# Antibody Fv variants against a bacterial DUF5655 protein

The target is a bacterial DUF5655 domain-containing protein, and the sequence used here may cover just one domain of it. The site combines a helical surface rich in lysine and tyrosine with neighbouring strands and loops.

Target sequence: MNNPNVDEFLSSLKTFLKNYLTQYKIDFLIKTPKSLKANIHLNEKFFIAVRYNARNGRMDFSLIQDNKRIFGYDNLKEWHYHPYKNPSEHISCDKPSTDKILYEIKKVFEAAK

Starting antibody Fv: VH: QVQLQESGPGLVKPSETLSLTCTVSGFSVMGYFLHWVRQAPGKGLEWLGVIFFAGITVYNTPFTSRLTISVDTSKNQFSLKLSSVTAADTAVYYCARDNIGYLDHWGQGTLVTVSS VL: EIVLTQSPDFQSVTPKEKVTITCRASQSVIKFLHWYQQKPDQSPKLLIKHVSTLQSGIPSRFSGSGSGTDFTLTINSLEAEDAATYYCQQGFYNERTFGQGTKLEIK

A model of the two together, with the target as the first chain:
Amino acid sequence: MNNPNVDEFLSSLKTFLKNYLTQYKIDFLIKTPKSLKANIHLNEKFFIAVRYNARNGRMDFSLIQDNKRIFGYDNLKEWHYHPYKNPSEHISCDKPSTDKILYEIKKVFEAAK
Amino acid sequence: QVQLQESGPGLVKPSETLSLTCTVSGFSVMGYFLHWVRQAPGKGLEWLGVIFFAGITVYNTPFTSRLTISVDTSKNQFSLKLSSVTAADTAVYYCARDNIGYLDHWGQGTLVTVSS
Amino acid sequence: EIVLTQSPDFQSVTPKEKVTITCRASQSVIKFLHWYQQKPDQSPKLLIKHVSTLQSGIPSRFSGSGSGTDFTLTINSLEAEDAATYYCQQGFYNERTFGQGTKLEIK
């Protein structure tokens, strides 16, 4: 099995968060060996919704403002992103690194706040 | 083989608009942050602004009233317009690609002279 | 608004010497601090990214260190072709900032 378990995924994620965010708070909604649902709060209006399924490698990183997704990446079917201008769009892309995802989320957050 | 190439007039009259285009190859303008940087003769690098996701722009504060950066996704190009130019705007203008906070590829630069 | 201040502005150096250039940020940029080399009549070239990671093709005599607000570029054994102007740049904030530059000349 090539998919990391949740503890391995989470450890890697926390390392990237330290590189890209000055402050954040992680709220875990689901955390099992095979399934992760977490919200990473940036402030009162913004959080990053992270969803990971170790059984199939499905991932979702979504920037949420006031309960609305404004940007994100996921691999439902194939890797694609949801552009800030029109977040309902699906733009196909190559598999992004977690560094690229978090860097871009940070930049959208700074532009939107 | 990532490449960026600036193009546009090398001479602009005072009070007119400086207009440049950056043509890119080897990557999509939609996938990266795209910058304009200039350098006056004998001076340091001056960041002008960035465009990303085909519409989000951030401009260096002194230029916010005069600068427009835009993208043409169908031509894989992005461009710069700087209005009301003076001799102080004479510089070499570079376009550059941003990858996770650093500018990994630069155009060769184009000199724009503002003179009567 | 973030300011990057380099030191020194200018240095005349002999080949084989160790050269140290500093960059100080007015606010923390964590590790989003990058270094560029610009030779006369050329475009800037990325030298070091994220403080200490050498860009592909950059000689190992170049190294970087620091974090937060204080950063250093080191050239351990200067070569003649290293005569250039060096810039630091922060990528942490959307508004990018360059240092004013450090010019190295060879005696």

All structures and binding effects described here come from computational prediction, and none has been measured. Numbering runs sequentially along each chain, without an antibody numbering scheme. Binder residues carry VH or VL, and residues without a chain label belong to the target. Each round is built on and compared with the reference, the best design up to that point.

## CDR-H2 and the VL loops

Round 1 makes the change VH F52M in CDR-H2, where the phenylalanine rests against target Lys107. Predicted affinity rises, and the variant becomes the reference. The methionine only grazes Lys107 and Ala111, so added contact does not explain the gain. A flexible side chain may simply fit beside the lysine more easily than a rigid ring.

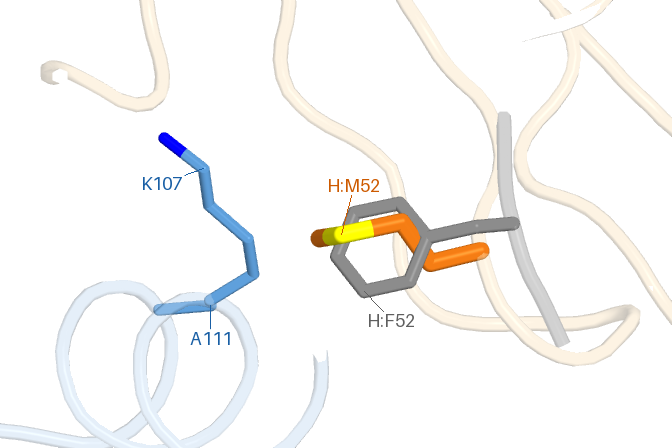
VH F52M beside Lys107 and Ala111, with the old side chain in gray, the new one in orange and target residues in blue. In every panel, a dashed line is a polar contact in that particular model; only those that persist from model to model count as bonds in the text.

Round 2 tests VL R96F in CDR-L3. The arginine hydrogen-bonds to Tyr103 and holds its positive charge near that of Lys107. The change is predicted to improve binding and is kept. The phenylalanine makes only light contact with those residues, while VH Met52 settles against Lys107 and VL Asn94 loses its hydrogen bond to that lysine's backbone. Relief of charge repulsion probably outweighs the lost bonds.

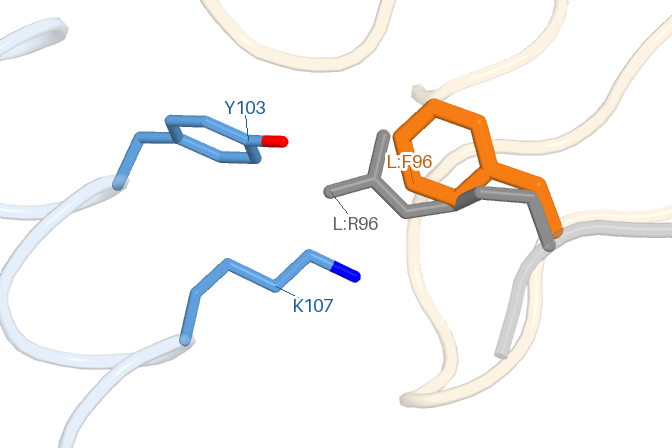
VL R96F with target Tyr103 and Lys107.

Round 3 combines VH F53L in CDR-H2 with VL F32L in CDR-L1. VH Phe53 lies against Phe71, Glu104 and Val108, and VL Phe32 against Tyr20. The pair outperforms the reference in silico, and both changes carry forward. VH Leu53 contacts Phe71 and Tyr81, while VL Leu32 reaches Tyr103 as well as Tyr20. Nearby, VH Met30 gains contact with Ile91, VH Met52 with Val108 and VH Ala54 with Pro83. Smaller hydrophobic side chains may let the loops sit closer, though neither change can be credited separately.

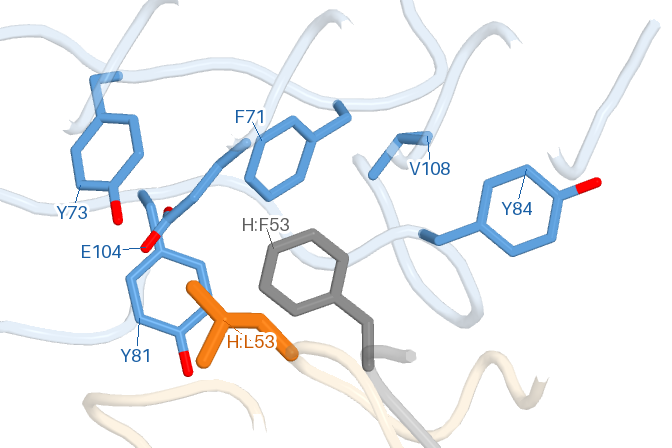
VH F53L among target Phe71, Tyr73, Tyr81, Tyr84, Glu104 and Val108.

In round 4, VL G91L replaces a CDR-L3 glycine whose backbone hydrogen-bonds to Lys107. Predicted affinity falls sharply, so the glycine stays. The leucine meets Tyr103, but the backbone bond disappears. VL Leu32 also parts from Tyr103, VL Phe92 from Tyr20 and VH Met52 from Val108. The added bulk seems to make room for itself at its neighbours' expense.

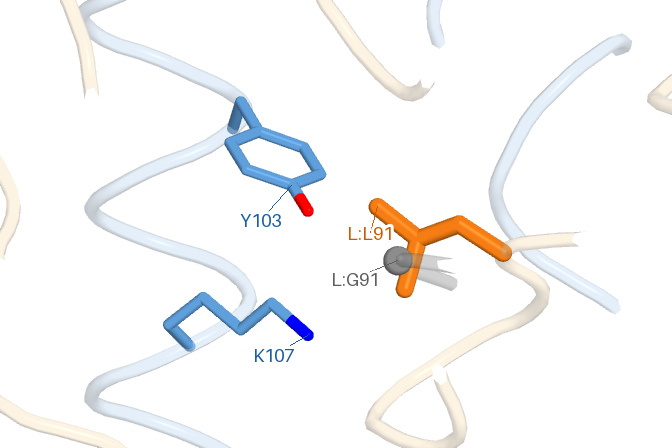
VL G91L next to target Tyr103 and Lys107.

## CDR-H1, CDR-H3 and their surroundings

Round 5 introduces VH G31S in CDR-H1, at a glycine that hydrogen-bonds to Lys100 through its backbone. Predicted binding is essentially unchanged, and the reference stands. Serine keeps the same bond and adds no contact, which suggests that its hydroxyl is tolerated but finds no partner on the target.

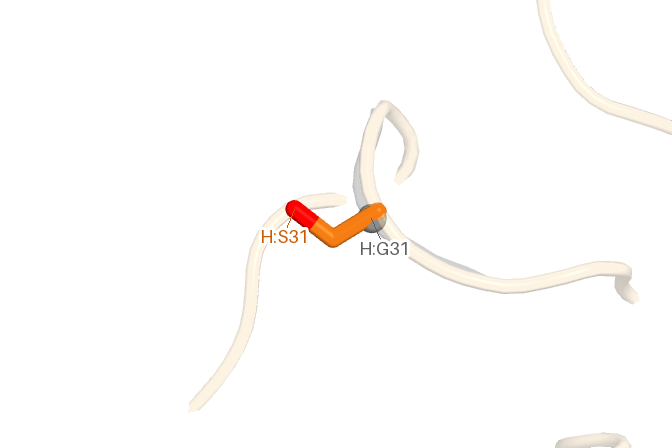
VH G31S, with no target residue near enough to be drawn.

Round 6 pairs VH M30D with VH G101M. VH Met30 touches Ile91 and uses its backbone to hydrogen-bond to Tyr81, while the backbone of VH Gly101, in CDR-H3, bonds to Tyr103. The variant underperforms badly in silico and is set aside. It has no reliably modelled placement, so its contacts cannot be read. A charge beside the hydrophobic Ile91, crowding near Tyr103, or both could be responsible.

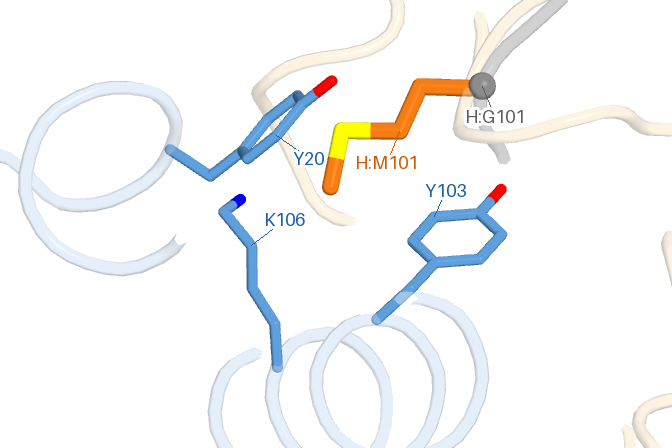
VH G101M with target Tyr20, Tyr103 and Lys106.

Round 7 makes VH D98Y in CDR-H3, where the aspartate lies against Tyr103 and hydrogen-bonds to it. The change is predicted to impair binding severely and is dropped. The model does not settle on a dependable pose. A short carboxylate is a good acceptor for a tyrosine hydroxyl, and a large ring probably cannot reproduce that geometry in the same space.

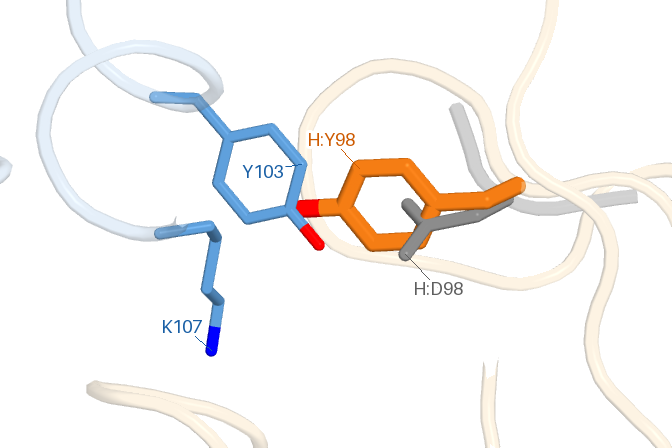
VH D98Y laid onto the earlier design's pose, with target Tyr103 and Lys107.

Round 8 tries VH G101A at the glycine whose backbone bonds to Tyr103. The variant performs about as well as the reference in silico and is not adopted. Alanine trades the hydrogen bond for packing against Tyr103, while VH Met52 loses Val108 and VL Leu32 loses Tyr103. A methyl group apparently fits, with gains and losses roughly cancelling.

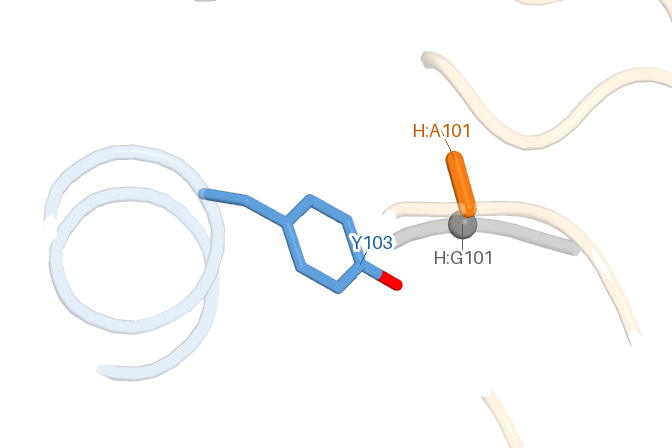
VH G101A beside target Tyr103.

Round 9 brings together VH M30L and VL F92Y. VH Met30 contacts Ile91 and makes its backbone bond to Tyr81. VL Phe92, in CDR-L3, touches Tyr20, Thr22 and Lys106, and its backbone bonds to Lys106 and Lys107. Predicted affinity holds roughly level, and the reference is retained. VH Leu30 reproduces the methionine's contacts. VL Tyr92 keeps the lysine interactions but leaves Tyr20 and Thr22, and VH Met52 loses Val108. The preserved backbone bonds may matter more here than the lost packing.

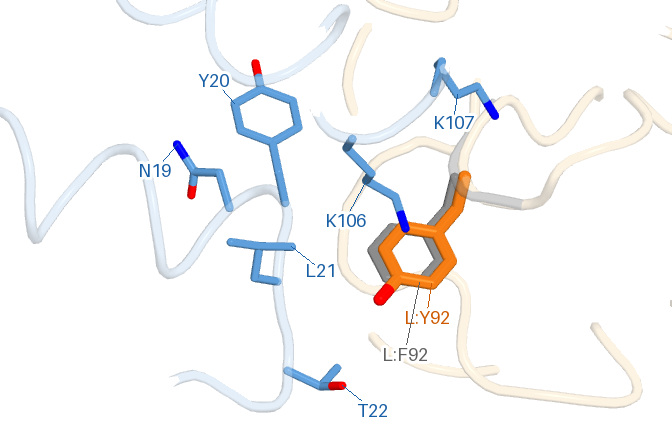
VL F92Y with target Asn19, Tyr20, Leu21, Thr22, Lys106 and Lys107.

Round 10 combines VH M30L with VH F33P, both in CDR-H1. VH Met30 engages Tyr81 and Ile91 as before, and VH Phe33 spans Tyr103, Glu104 and Lys107. Together the changes are predicted to improve binding, and this variant becomes the reference. VH Leu30 again preserves the old contacts, while VH Pro33 covers just Glu104 and Lys107.

CDR-H2 also shifts. VH Leu53 gives up Phe71 and gains a backbone hydrogen bond to Tyr81. VH Ala54 moves from Pro83 to Phe71 and forms a backbone-to-backbone bond with Tyr84. Elsewhere, VL Gly91 loses its bond to Lys107. A compact, more rigid CDR-H1 may help the adjacent loop seat itself, but neither change is tested alone, so the gain belongs to the pair.

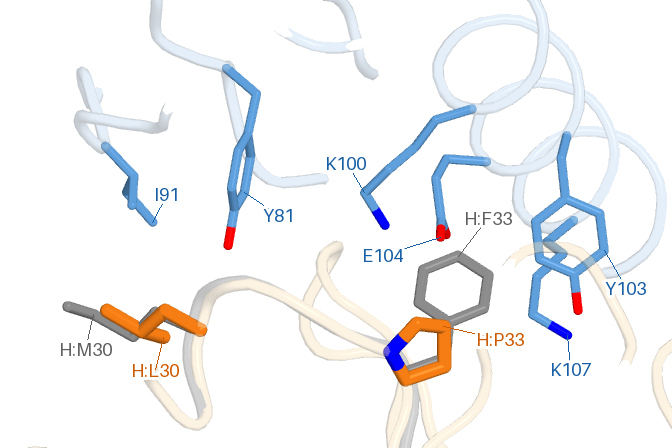
VH F33P and VH M30L with target Tyr81, Ile91, Lys100, Tyr103, Glu104 and Lys107.

## Around target Tyr20 and Tyr103

Round 11 couples VH D98A with VL L32Y. VH Asp98 touches and hydrogen-bonds to Tyr103, and VL Leu32 rests on Tyr20 and Tyr103. Predicted affinity falls steeply, and neither change is kept. VH Ala98 has no consistent target contact, while VL Tyr32 packs against Tyr20 and bonds to it. New backbone bonds form in CDR-L3, but VH Gly31 loses Lys100 and VH Pro33 loses Glu104 and Lys107. Removing the aspartate's bond is a plausible cause, in line with round 7, although the larger VL side chain may also contribute.

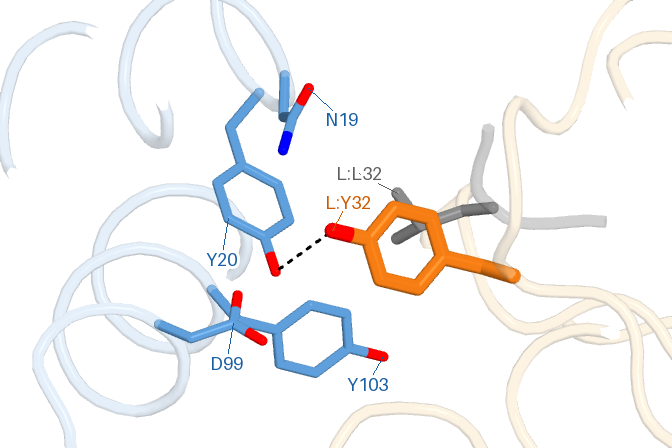
VL L32Y with target Asn19, Tyr20, Asp99 and Tyr103.

In round 12, VH G101Q puts a long polar side chain where the glycine backbone bonds to Tyr103. The variant underperforms in silico, leaving the reference in place. Glutamine contacts Tyr20 and Tyr103 and hydrogen-bonds to Lys106. VH Pro33 and VH Met52 pick up contacts along the helix, but VH Pro33 loses Glu104 and VH Leu30 lets go of Tyr81 and Ile91. Since alanine is tolerated here, the likely problem is length, which may tilt CDR-H1 away from its partners.

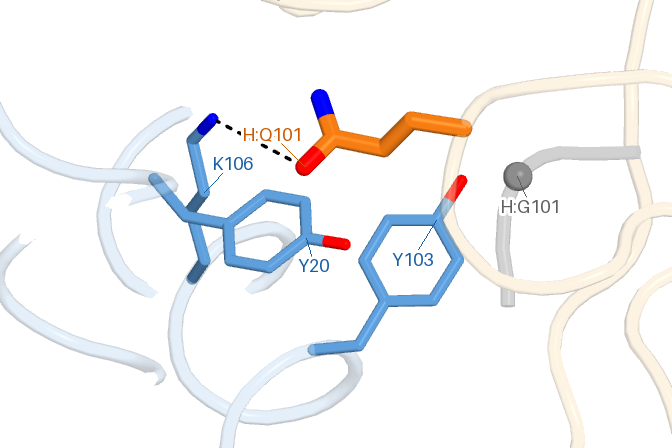
VH G101Q among target Tyr20, Tyr103 and Lys106.

Round 13 tests VL F92Q. In the current reference, the phenylalanine lies against Tyr20 and Lys106, with a backbone bond to the latter. Computed affinity barely moves, and the change is not carried forward. Glutamine retains that bond and adds a hydrogen bond to the Tyr20 backbone. VL Ile30 gains Tyr20 and Leu21 and VL Lys31 gains Asn19, whereas VH Ile100 loses Tyr20 and VL Leu32 loses Tyr103. As in round 9, the backbone interaction appears to matter more than the particular side chain.

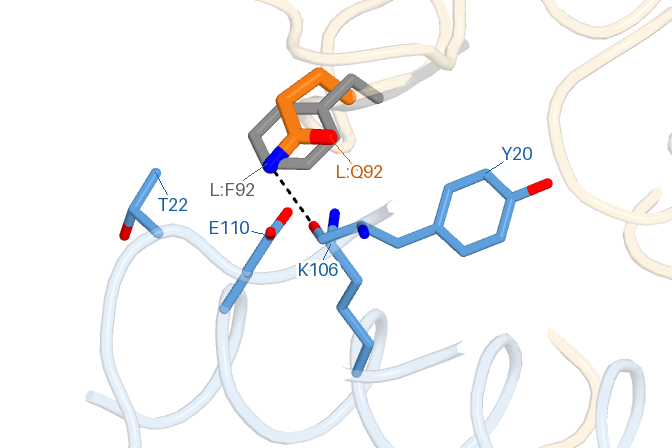
VL F92Q near target Tyr20, Thr22, Lys106 and Glu110.

Round 14 makes VH D98F, replacing the aspartate that touches and hydrogen-bonds to Tyr103. Predicted affinity falls far below that of the reference, which stays. No trustworthy pose emerges. Every replacement tried here, whether large or small, removes the carboxylate, so the loss of its bond to Tyr103 is the simplest shared explanation.

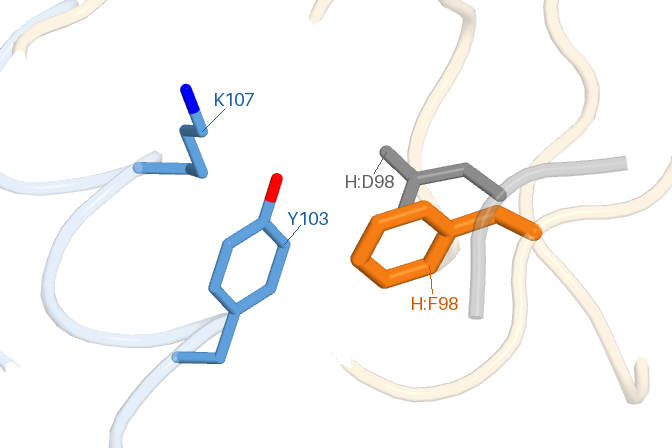
VH D98F with target Tyr103 and Lys107.

## CDR-H2 and the target's Tyr84 loop

Round 15 introduces VH A54W. The alanine nestles against Phe71 and Tyr84, and its backbone bonds to that of Tyr84. The variant underperforms by a wide margin in silico and is discarded. Tryptophan still touches both aromatic residues and extends to Lys107 and Val108, but the backbone bond is gone. VH Leu53 also loses its bond to Tyr81, VH Met52 its contact with Val108 and VH Pro33 its contact with Lys107. The large ring probably props the loop away from the target.

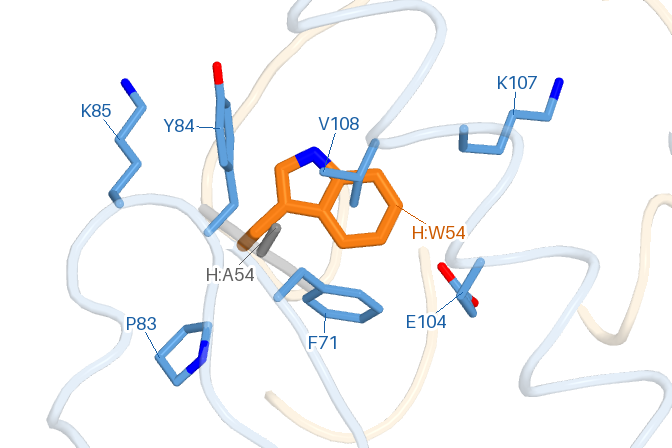
VH A54W among target Phe71, Pro83, Tyr84, Lys85, Glu104, Lys107 and Val108.

Round 16 tries VH L53N, at a leucine that contacts Tyr81 and Glu104 and bonds to Tyr81 through its backbone. The change is predicted to impair binding greatly, so leucine remains. Asparagine instead hydrogen-bonds to Tyr20, in another part of the site, while VH Pro33 loses Glu104, VH Met52 loses Val108 and VH Ala54 loses its packing with Tyr84. Leucine and asparagine are similar in size, which points to a need for nonpolar character here.

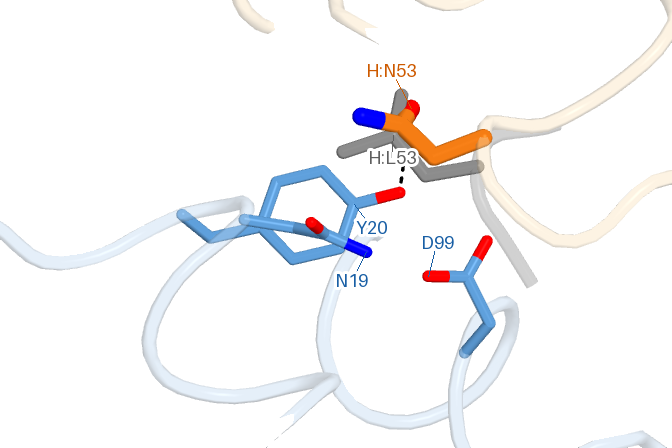
VH L53N with the old binder laid onto the new pose, near target Asn19, Tyr20 and Asp99.

In round 17, VH I56Y replaces an isoleucine that rests on Tyr84 and Ala111. Predicted affinity falls heavily, and the reference is unchanged. The Fv adopts a different pose, with the tyrosine against Ser97 and Lys100. The ring may fit poorly in the isoleucine's place, but contacts in the altered pose cannot establish that.

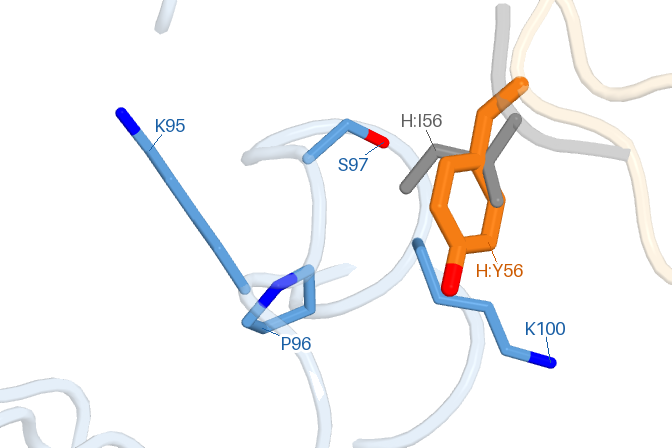
VH I56Y with the old binder laid onto the new pose, near target Lys95, Pro96, Ser97 and Lys100.

## The whole interface

The best design overall is the reference from round 10, which far outperforms the starting Fv in silico and has a confidently predicted interface. It carries M30L, F33P, F52M and F53L in VH, and F32L and R96F in VL.

Final design: VH: QVQLQESGPGLVKPSETLSLTCTVSGFSVLGYPLHWVRQAPGKGLEWLGVIMLAGITVYNTPFTSRLTISVDTSKNQFSLKLSSVTAADTAVYYCARDNIGYLDHWGQGTLVTVSS VL: EIVLTQSPDFQSVTPKEKVTITCRASQSVIKLLHWYQQKPDQSPKLLIKHVSTLQSGIPSRFSGSGSGTDFTLTINSLEAEDAATYYCQQGFYNEFTFGQGTKLEIK

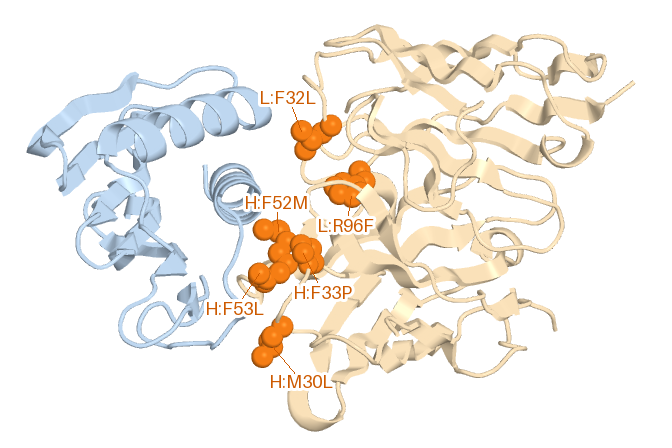
The final complex, with the target in pale blue, the binder in pale orange and side chains that differ from the start as orange spheres.

The predictions favor a binder that surrounds target Tyr103 closely. That means an aspartate at VH 98 to hydrogen-bond to it, and glycine or alanine at VH 101. VH Ile100 and VL Leu32 supply aliphatic packing across Tyr103 and Tyr20, although the former is never varied and the latter changes only alongside other positions. Near Lys107, the models prefer methionine to phenylalanine at VH 52, uncharged phenylalanine to arginine at VL 96, and glycine to leucine at VL 91.

On the aromatic patch of Phe71, Tyr81 and Tyr84, the predictions favor modest nonpolar side chains that let the backbone come within hydrogen-bonding distance: VH Leu53, VH Ala54 and VH Ile56, supported by the VH Leu30 and VH Pro33 pair. There is more latitude at VH 31 and VL 92, where the alternatives tried retain backbone bonding to target lysines.

For predicted affinity, the things to avoid are replacing VH Asp98, a positive charge at VL 96, a polar residue at VH 53, and added bulk at VH 54, VH 56, VH 101 or VL 91. In these models, a larger side chain often gains contacts of its own while displacing those of its neighbours.